A proline in a surface loop, just past a helix bearing two arginines and a glutamate, marked the site where a nanobody was modelled on bacterial xanthine phosphoribosyltransferase, an enzyme of purine salvage.

Target sequence: MSTAKVRLEFHAISARLREMPLPEVDVVVGIARGGIVPAAMAAHQLGVPLVLLQINYRDDDNKPRRAAPELLGPLSFDPVGKRVLLVDDVSVTGATFSKAREILFGASITTLACKGRADLVLFPEIRTCVDWPWRVD

Starting nanobody: QVQLQESGGGLVQAGGSLRLSCAASAADFSRLGLGWYRQAPGKERAAAAAAFPDGVTFAADSVKGRFTISRDNAKNTVYLQMNSLKPEDTAVYYCAAKYAGFGSGYYWGQGTQVTVSS

In silico complex, binder last:
Amino acid sequence: MSTAKVRLEFHAISARLREMPLPEVDVVVGIARGGIVPAAMAAHQLGVPLVLLQINYRDDDNKPRRAAPELLGPLSFDPVGKRVLLVDDVSVTGATFSKAREILFGASITTLACKGRADLVLFPEIRTCVDWPWRVD
Amino acid sequence: QVQLQESGGGLVQAGGSLRLSCAASAADFSRLGLGWYRQAPGKERAAAAAAFPDGVTFAADSVKGRFTISRDNAKNTVYLQMNSLKPEDTAVYYCAAKYAGFGSGYYWGQGTQVTVSS
Repeated sequence: MSTAKVRLEFHAISARLREMPLPEVDVVVGIARGGIVPAAMAAHQLGVPLVLLQINYRDDDNKPRRAAPELLGPLSFDPVGKRVLLVDDVSVTGATFSKAREILFGASITTLACKGRADLVLFPEIRTCVDWPWRVD
Repeated sequence: QVQLQESGGGLVQAGGSLRLSCAASAADFSRLGLGWYRQAPGKERAAAAAAFPDGVTFAADSVKGRFTISRDNAKNTVYLQMNSLKPEDTAVYYCAAKYAGFGSGYYWGQGTQVTVSS
């Protein structure tokens, strides 16, 4: 017997994103890896550039080496004075968003998640695990 | 073209209630995504609540359990019922609307002031 996850299709995610009255922003910043697809969808809808942040908890050998998330490379744009939509797929505690806000010091940030805790949430009604359309097998 | 007009703001004592209304002039109101944003003095405009066309609603953590967004498609109106008001709820409240199409179909009202006295 298997317990089904909630299945979400691209069309459902796209519809919720298109229905949300998003703030005006200069750039969408996606938190890799879970935030890449929803951030790309948001950037496409808004007609603004996409930037990705890679924040890593594990070393290259899949072993925990870090107590907190760290940015893996230099920030690719100047965040000062920019209006940013900061996107991830799921936010449970908000810790990753908090680290990203530190990295983006000087920006005006609105957070968006598909599920969980953020300034904007696409699926506030979903409390269970999600079978994302971009995750194969 | 969507035009939005907020009303119902004013001065209220802490612990009190207000209901904000936003009348919309729109051809397909029932297909709009709707929201209420607020901007407190010296702060950025932030989402308070949103209503999707399918009836799902969202409320920010700071107002969850106190504020309820609702829509009346027959009257082309979205409401924000604000209960248990606190001084930190003092802000200009903006109605927002978006068609579910691609592009930048964002519409904002002029805002209505809510002031909560201690």

Every structure and every effect of a mutation described here was computed, and none was measured. Nanobody residues are numbered sequentially, without an antibody numbering scheme.

At the start, the target's P21 lay against the binder's CDR3, and its backbone hydrogen-bonded to framework residue Y37. CDR2 covered the target's R16, E19, M20 and a second loop around L122, while the binder's D61 formed a salt bridge with target R117.

## Trial 1: F102P

The binder's F102, in CDR3, rested against target R18 and H44. Taken alone, the F102P variant was predicted to bind more tightly than the starting design, and it became the running best. The proline made no lasting contact with the target, so contacts did not explain the gain. Its ring may have restrained the loop in a useful shape.

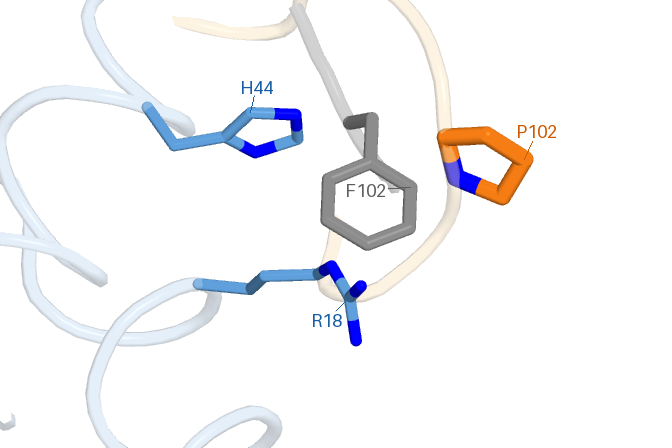
F102P beside target R18 and H44, with the old side chain in gray, the new one in orange and target residues in blue. Each close-up shows one of several predicted models, with close polar atoms joined by dashes; only those that persist from model to model count as bonds in the text.

## Trial 2: G35I and F52R

The binder's G35, in CDR1, grazed target P21, while its F52, in CDR2, lay against target R16, E19, M20 and L122. Applied together, G35I and F52R yielded a far looser predicted binder. No reliable pose emerged. Arginine may have suited the partly hydrophobic patch beside R16 poorly, or isoleucine may have crowded P21.

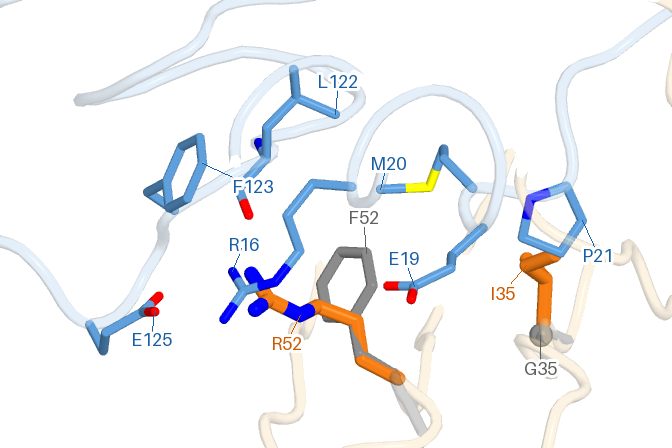
G35I and F52R, overlaid on the earlier pose, near target R16, M20, P21 and L122.

## Trial 3: F52R and F58S

F52R was next paired with F58S, which replaced a CDR2 ring lying across target D119, L120, V121 and P124. With both included, the binder was expected to underperform the running best by a wide margin. The model found no convincing placement. Losing two aromatic rings probably removed much nonpolar packing, though their shares could not be separated.

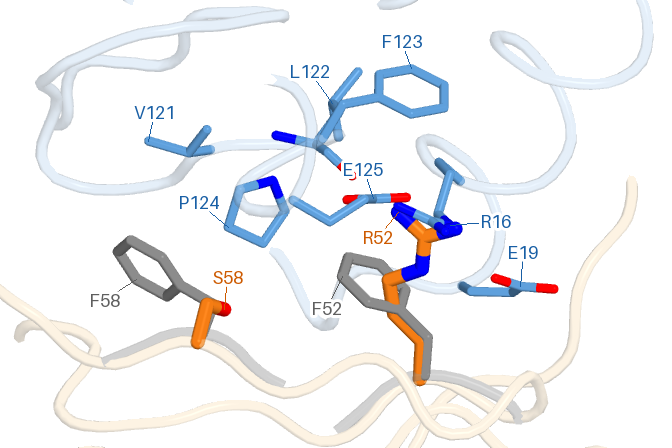
F52R and F58S, overlaid on the earlier pose, near target R16, V121, L122 and P124.

## Trial 4: F52V and V56A

These mutations shortened the binder's F52 and its CDR2 neighbour V56, which touched target R16, P124 and E125. The variant lost a great deal of predicted affinity and had no dependable pose. Both new side chains were nonpolar, which suggested that hydrophobicity without enough bulk could not fill this surface.

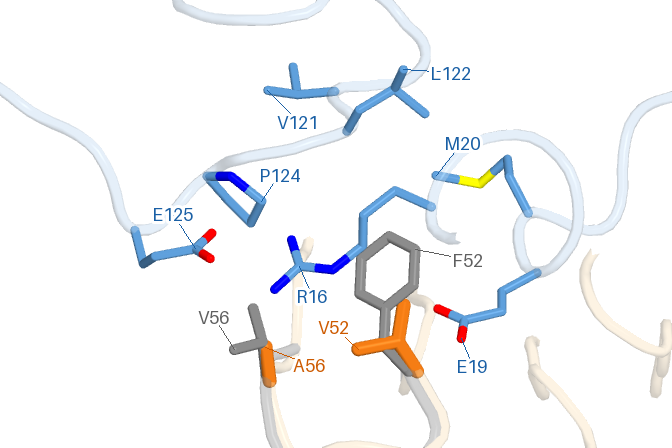
F52V and V56A, overlaid on the earlier pose, near target R16, M20, L122 and P124.

## Trial 5: K98Y and Y99I

In the running best, CDR3's K98 hydrogen-bonded to the backbone of target L17 and leaned on R18 and P21. The binder's Y99 only brushed target R18. With K98Y and Y99I, the binder likely ranked far below the running best. Y98 kept only the contact with R18, and I99 made no consistent contact. Losing lysine's amine, well suited to the exposed carbonyls at a helix end, was a plausible cause.

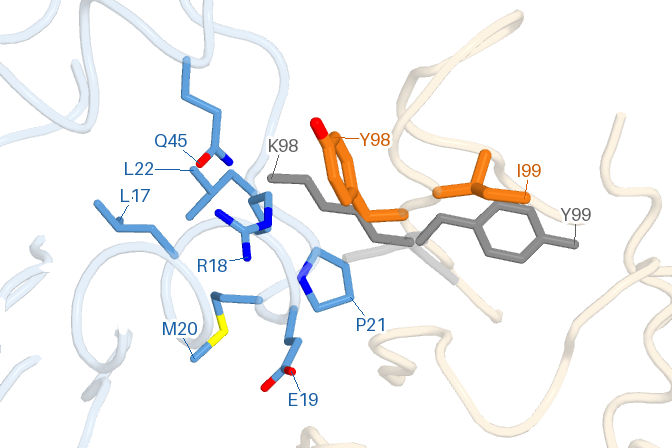
K98Y and Y99I near target L17, R18 and P21.

## Trial 6: P53V and T57N

In CDR2, P53 sat against target E19 and T57 skimmed target P124. Taken together, P53V and T57N were predicted to bind less tightly than the running best. V53 gained a backbone hydrogen bond to E19, which proline cannot donate, and N57 stayed marginal. However, the binder's A47, F58 and K98 lost contact with target L120, D119 and P21, respectively. Those losses may have outweighed the new bond.

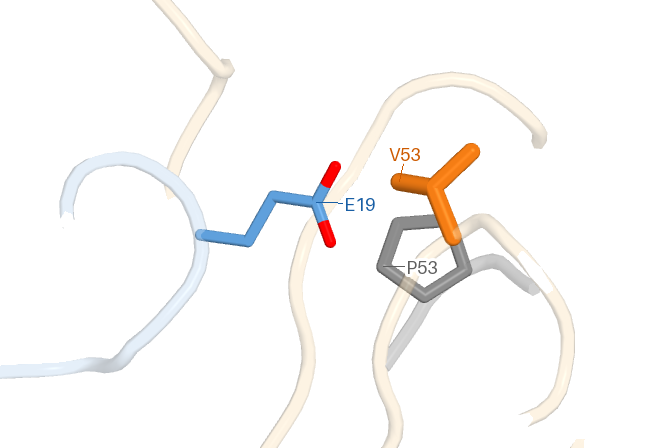
P53V beside target E19.

## Trial 7: F52V and T57S

F52V again removed the binder's ring from target M20 and L122, this time alongside T57S, at the fringe near target P124. The pair yielded a much looser binder in the prediction, with no trustworthy pose. F52 was the likelier cause, since T57 contributed little contact and every variant lacking F52 had fared badly.

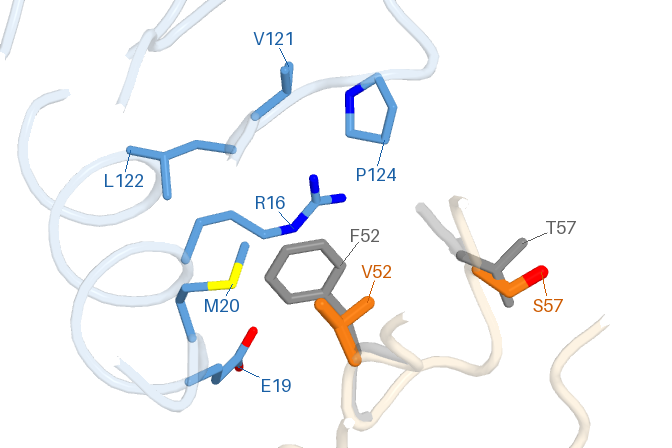
F52V and T57S, overlaid on the earlier pose, near target M20, L122 and P124.

## Trial 8: D54E

The binder's D54, in CDR2, formed a salt bridge with target R16. As long as D54E was included, the binder was expected to fall far short of the running best. No credible pose remained, although the charge was unchanged. One extra methylene may have misplaced the carboxylate, or glutamate may have supported the CDR2 turn less well.

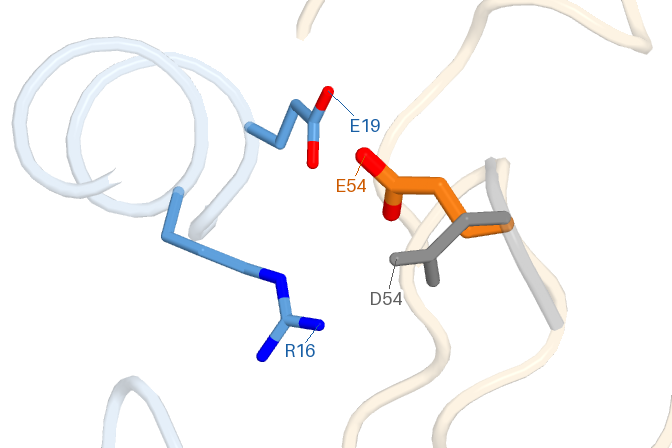
D54E near target R16 and E19.

## Trial 9: G35S and K98P

These mutations altered the binder's G35, at the edge of target P21, and K98, its link to the target's L17 backbone. The variant lost predicted affinity. S35 packed against P21, and the binder's F58 and Y106 reached target M20, but P98 retained only R18. The binder also lost its salt bridge to R117 and contacts with L120 and L122, while its D54 came near the like-charged target E125. The interface seemed to have shifted unfavorably, perhaps for want of the lysine.

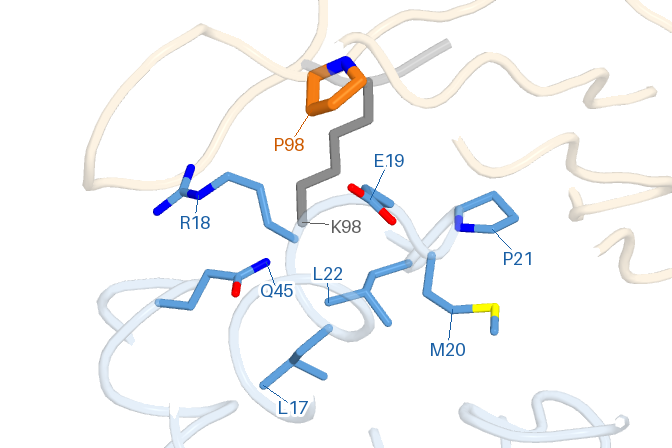
K98P near target L17, R18 and P21.

## Trial 10: L34D and K98E

The binder's L34, in CDR1, made slight contact with target P21, while K98 held the end of the target helix. With L34D and K98E, the binder likely ranked well below the running best. Its placement was uncertain. Glutamate could not donate lysine's hydrogen bond, and aspartate at a position that usually faces the nanobody core may have disturbed the fold.

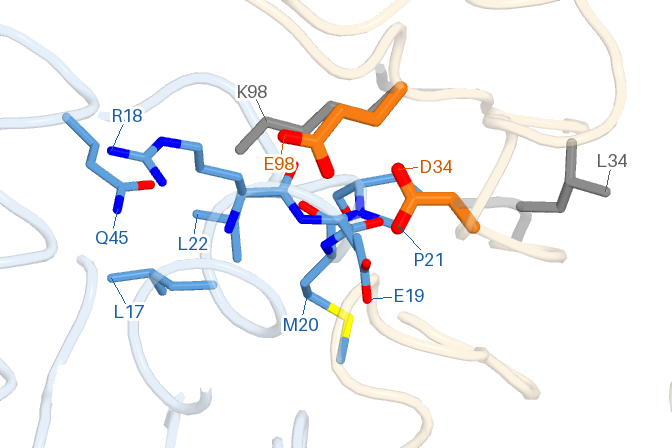
L34D and K98E, overlaid on the earlier pose, near target L17, R18, E19 and P21.

## Trial 11: P53S and Y106V

The binder's P53 rested on target E19, and its Y106, in CDR3, on target L22. Taken together, P53S and Y106V were predicted to bind more tightly than the running best, and both were carried forward. S53 made two hydrogen bonds to E19, one involving the backbone, and V106 settled against P21, while the binder's F52 lost its E19 contact. Serine offered a hydroxyl that valine had lacked in trial 6, but either mutation could have supplied the gain.

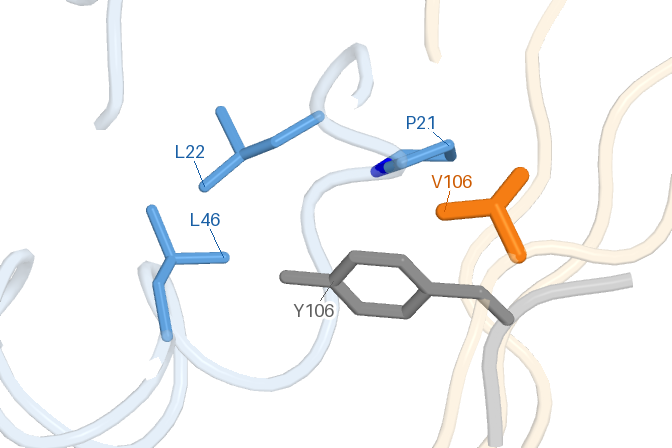
Y106V near target P21 and L22.

## Trial 12: F58G and A100G

The binder's F58 spanned target D119, L120, V121 and P124, and CDR3's A100 touched target R18. Applied to this binder, F58G and A100G yielded a tighter predicted binder, the new running best. Both glycines made only faint contact, but the framework gained: Y37 met target P23, A60 met D119, and D61 formed a backbone-to-backbone hydrogen bond with A118. Removing bulk may have let the framework sit closer. This also pointed to F52R as the main problem in trial 3.

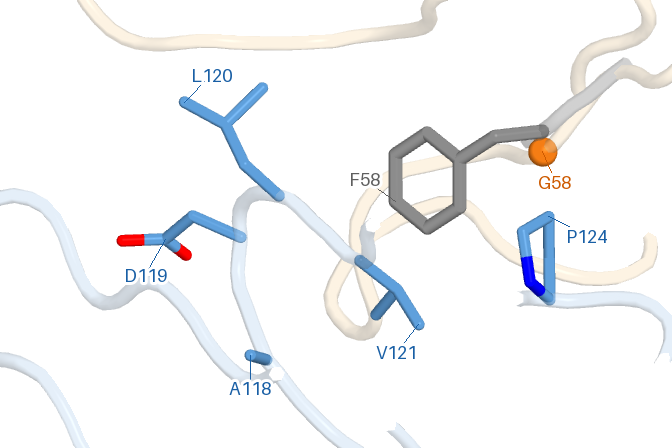
F58G near target A118, D119, L120, V121 and P124.

## Trial 13: V56A

The binder's V56 still touched target R16, P124 and E125. With V56A included, the binder was expected to track the running best closely, and the mutation was not kept. Alanine only grazed R16 and E125, but the binder's F52 picked up P124, perhaps compensating. That tolerance suggested F52V had driven the loss in trial 4.

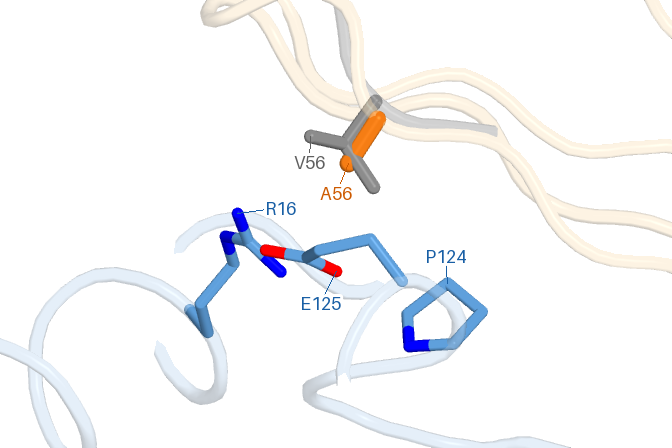
V56A near target R16, P124 and E125.

## Trial 14: T57N

The binder's T57 had only a glancing contact with target P124. The T57N variant kept its predicted affinity, and the running best stood. Asparagine was equally peripheral, which made P53V the likelier liability in trial 6, although the background had since changed.

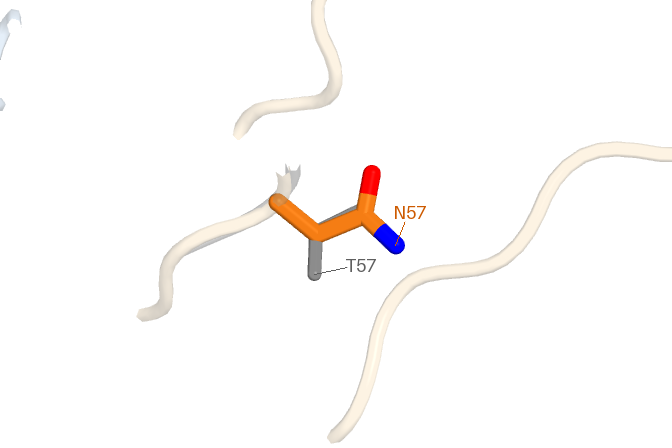
T57N, with no target residue close enough to be drawn.

## Trial 15: V56I

V56I enlarged the binder side chain lying against target R16, P124 and E125. With it, the binder likely ranked alongside the running best, so valine stayed. Isoleucine touched the same residues. As alanine had also been tolerated, size appeared to matter little here.

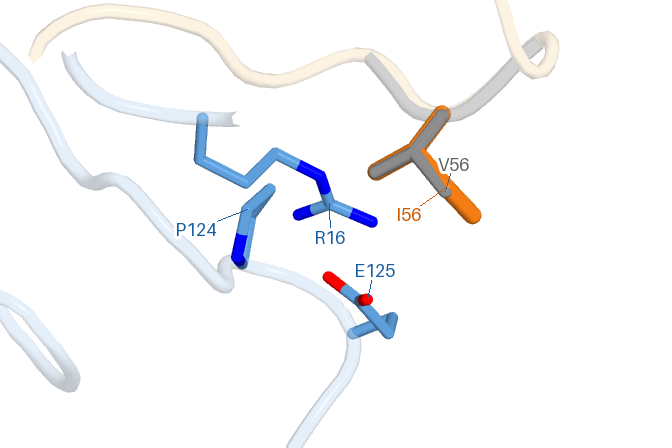
V56I near target R16, P124 and E125.

## Trial 16: G33R and Y99D

The binder's G33, in CDR1, lay just within reach of target E19 and P21, and its Y99 brushed target R18. Taken together, G33R and Y99D were predicted to bind far less tightly than the running best. No reliable pose formed, despite opposite charges nearby for both new residues. Arginine may have lacked room, or Y99 may have supported CDR3, as its other replacement had also appeared in a much poorer variant.

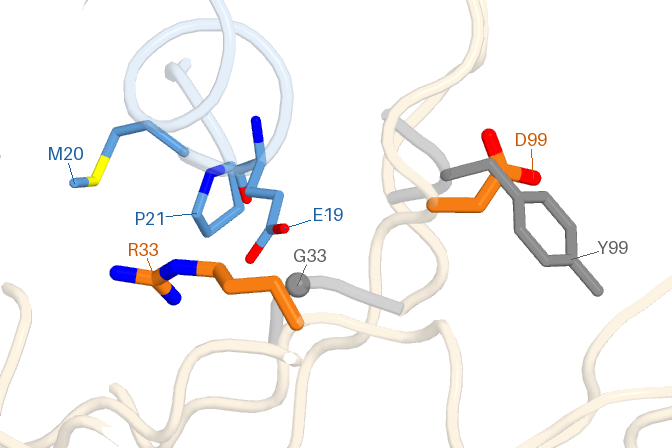
G33R and Y99D, overlaid on the earlier pose, near target E19, M20 and P21.

## What the predictions favored

The best design overall came from trial 12 and carried P53S, F58G, A100G, F102P and Y106V. It was predicted to bind far better than the start, with a confidently modelled interface.

Final nanobody: QVQLQESGGGLVQAGGSLRLSCAASAADFSRLGLGWYRQAPGKERAAAAAAFSDGVTGAADSVKGRFTISRDNAKNTVYLQMNSLKPEDTAVYYCAAKYGGPGSGVYWGQGTQVTVSS

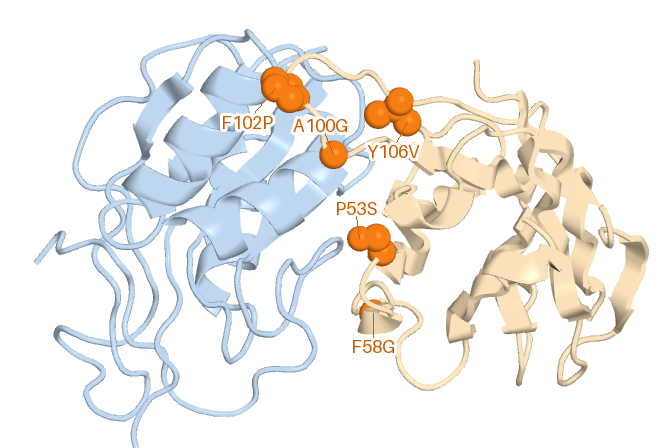
The final complex, with the target in pale blue, the binder in pale orange and side chains differing from the start as orange spheres.

The predictions favored a CDR2 with aromatic F52 against target R16, M20 and L122, a short acid at D54 for R16, and a small hydrogen-bonding residue, S53, for E19. Around target P21, the binder paired compact nonpolar A96 and V106 with hydrogen bonds to the target backbone from Y37 and K98. Glycines at binder positions 58 and 100 accompanied closer framework contact, with D61 engaging target R117 and A118. Proline was preferred to phenylalanine at binder position 102, while 56 and 57 tolerated modest changes.

The predictions argued against lengthening the binder's D54 and, from paired mutations only, against replacing its F52, K98 or Y99, or putting bulk or charge into CDR1 beside the target's P21.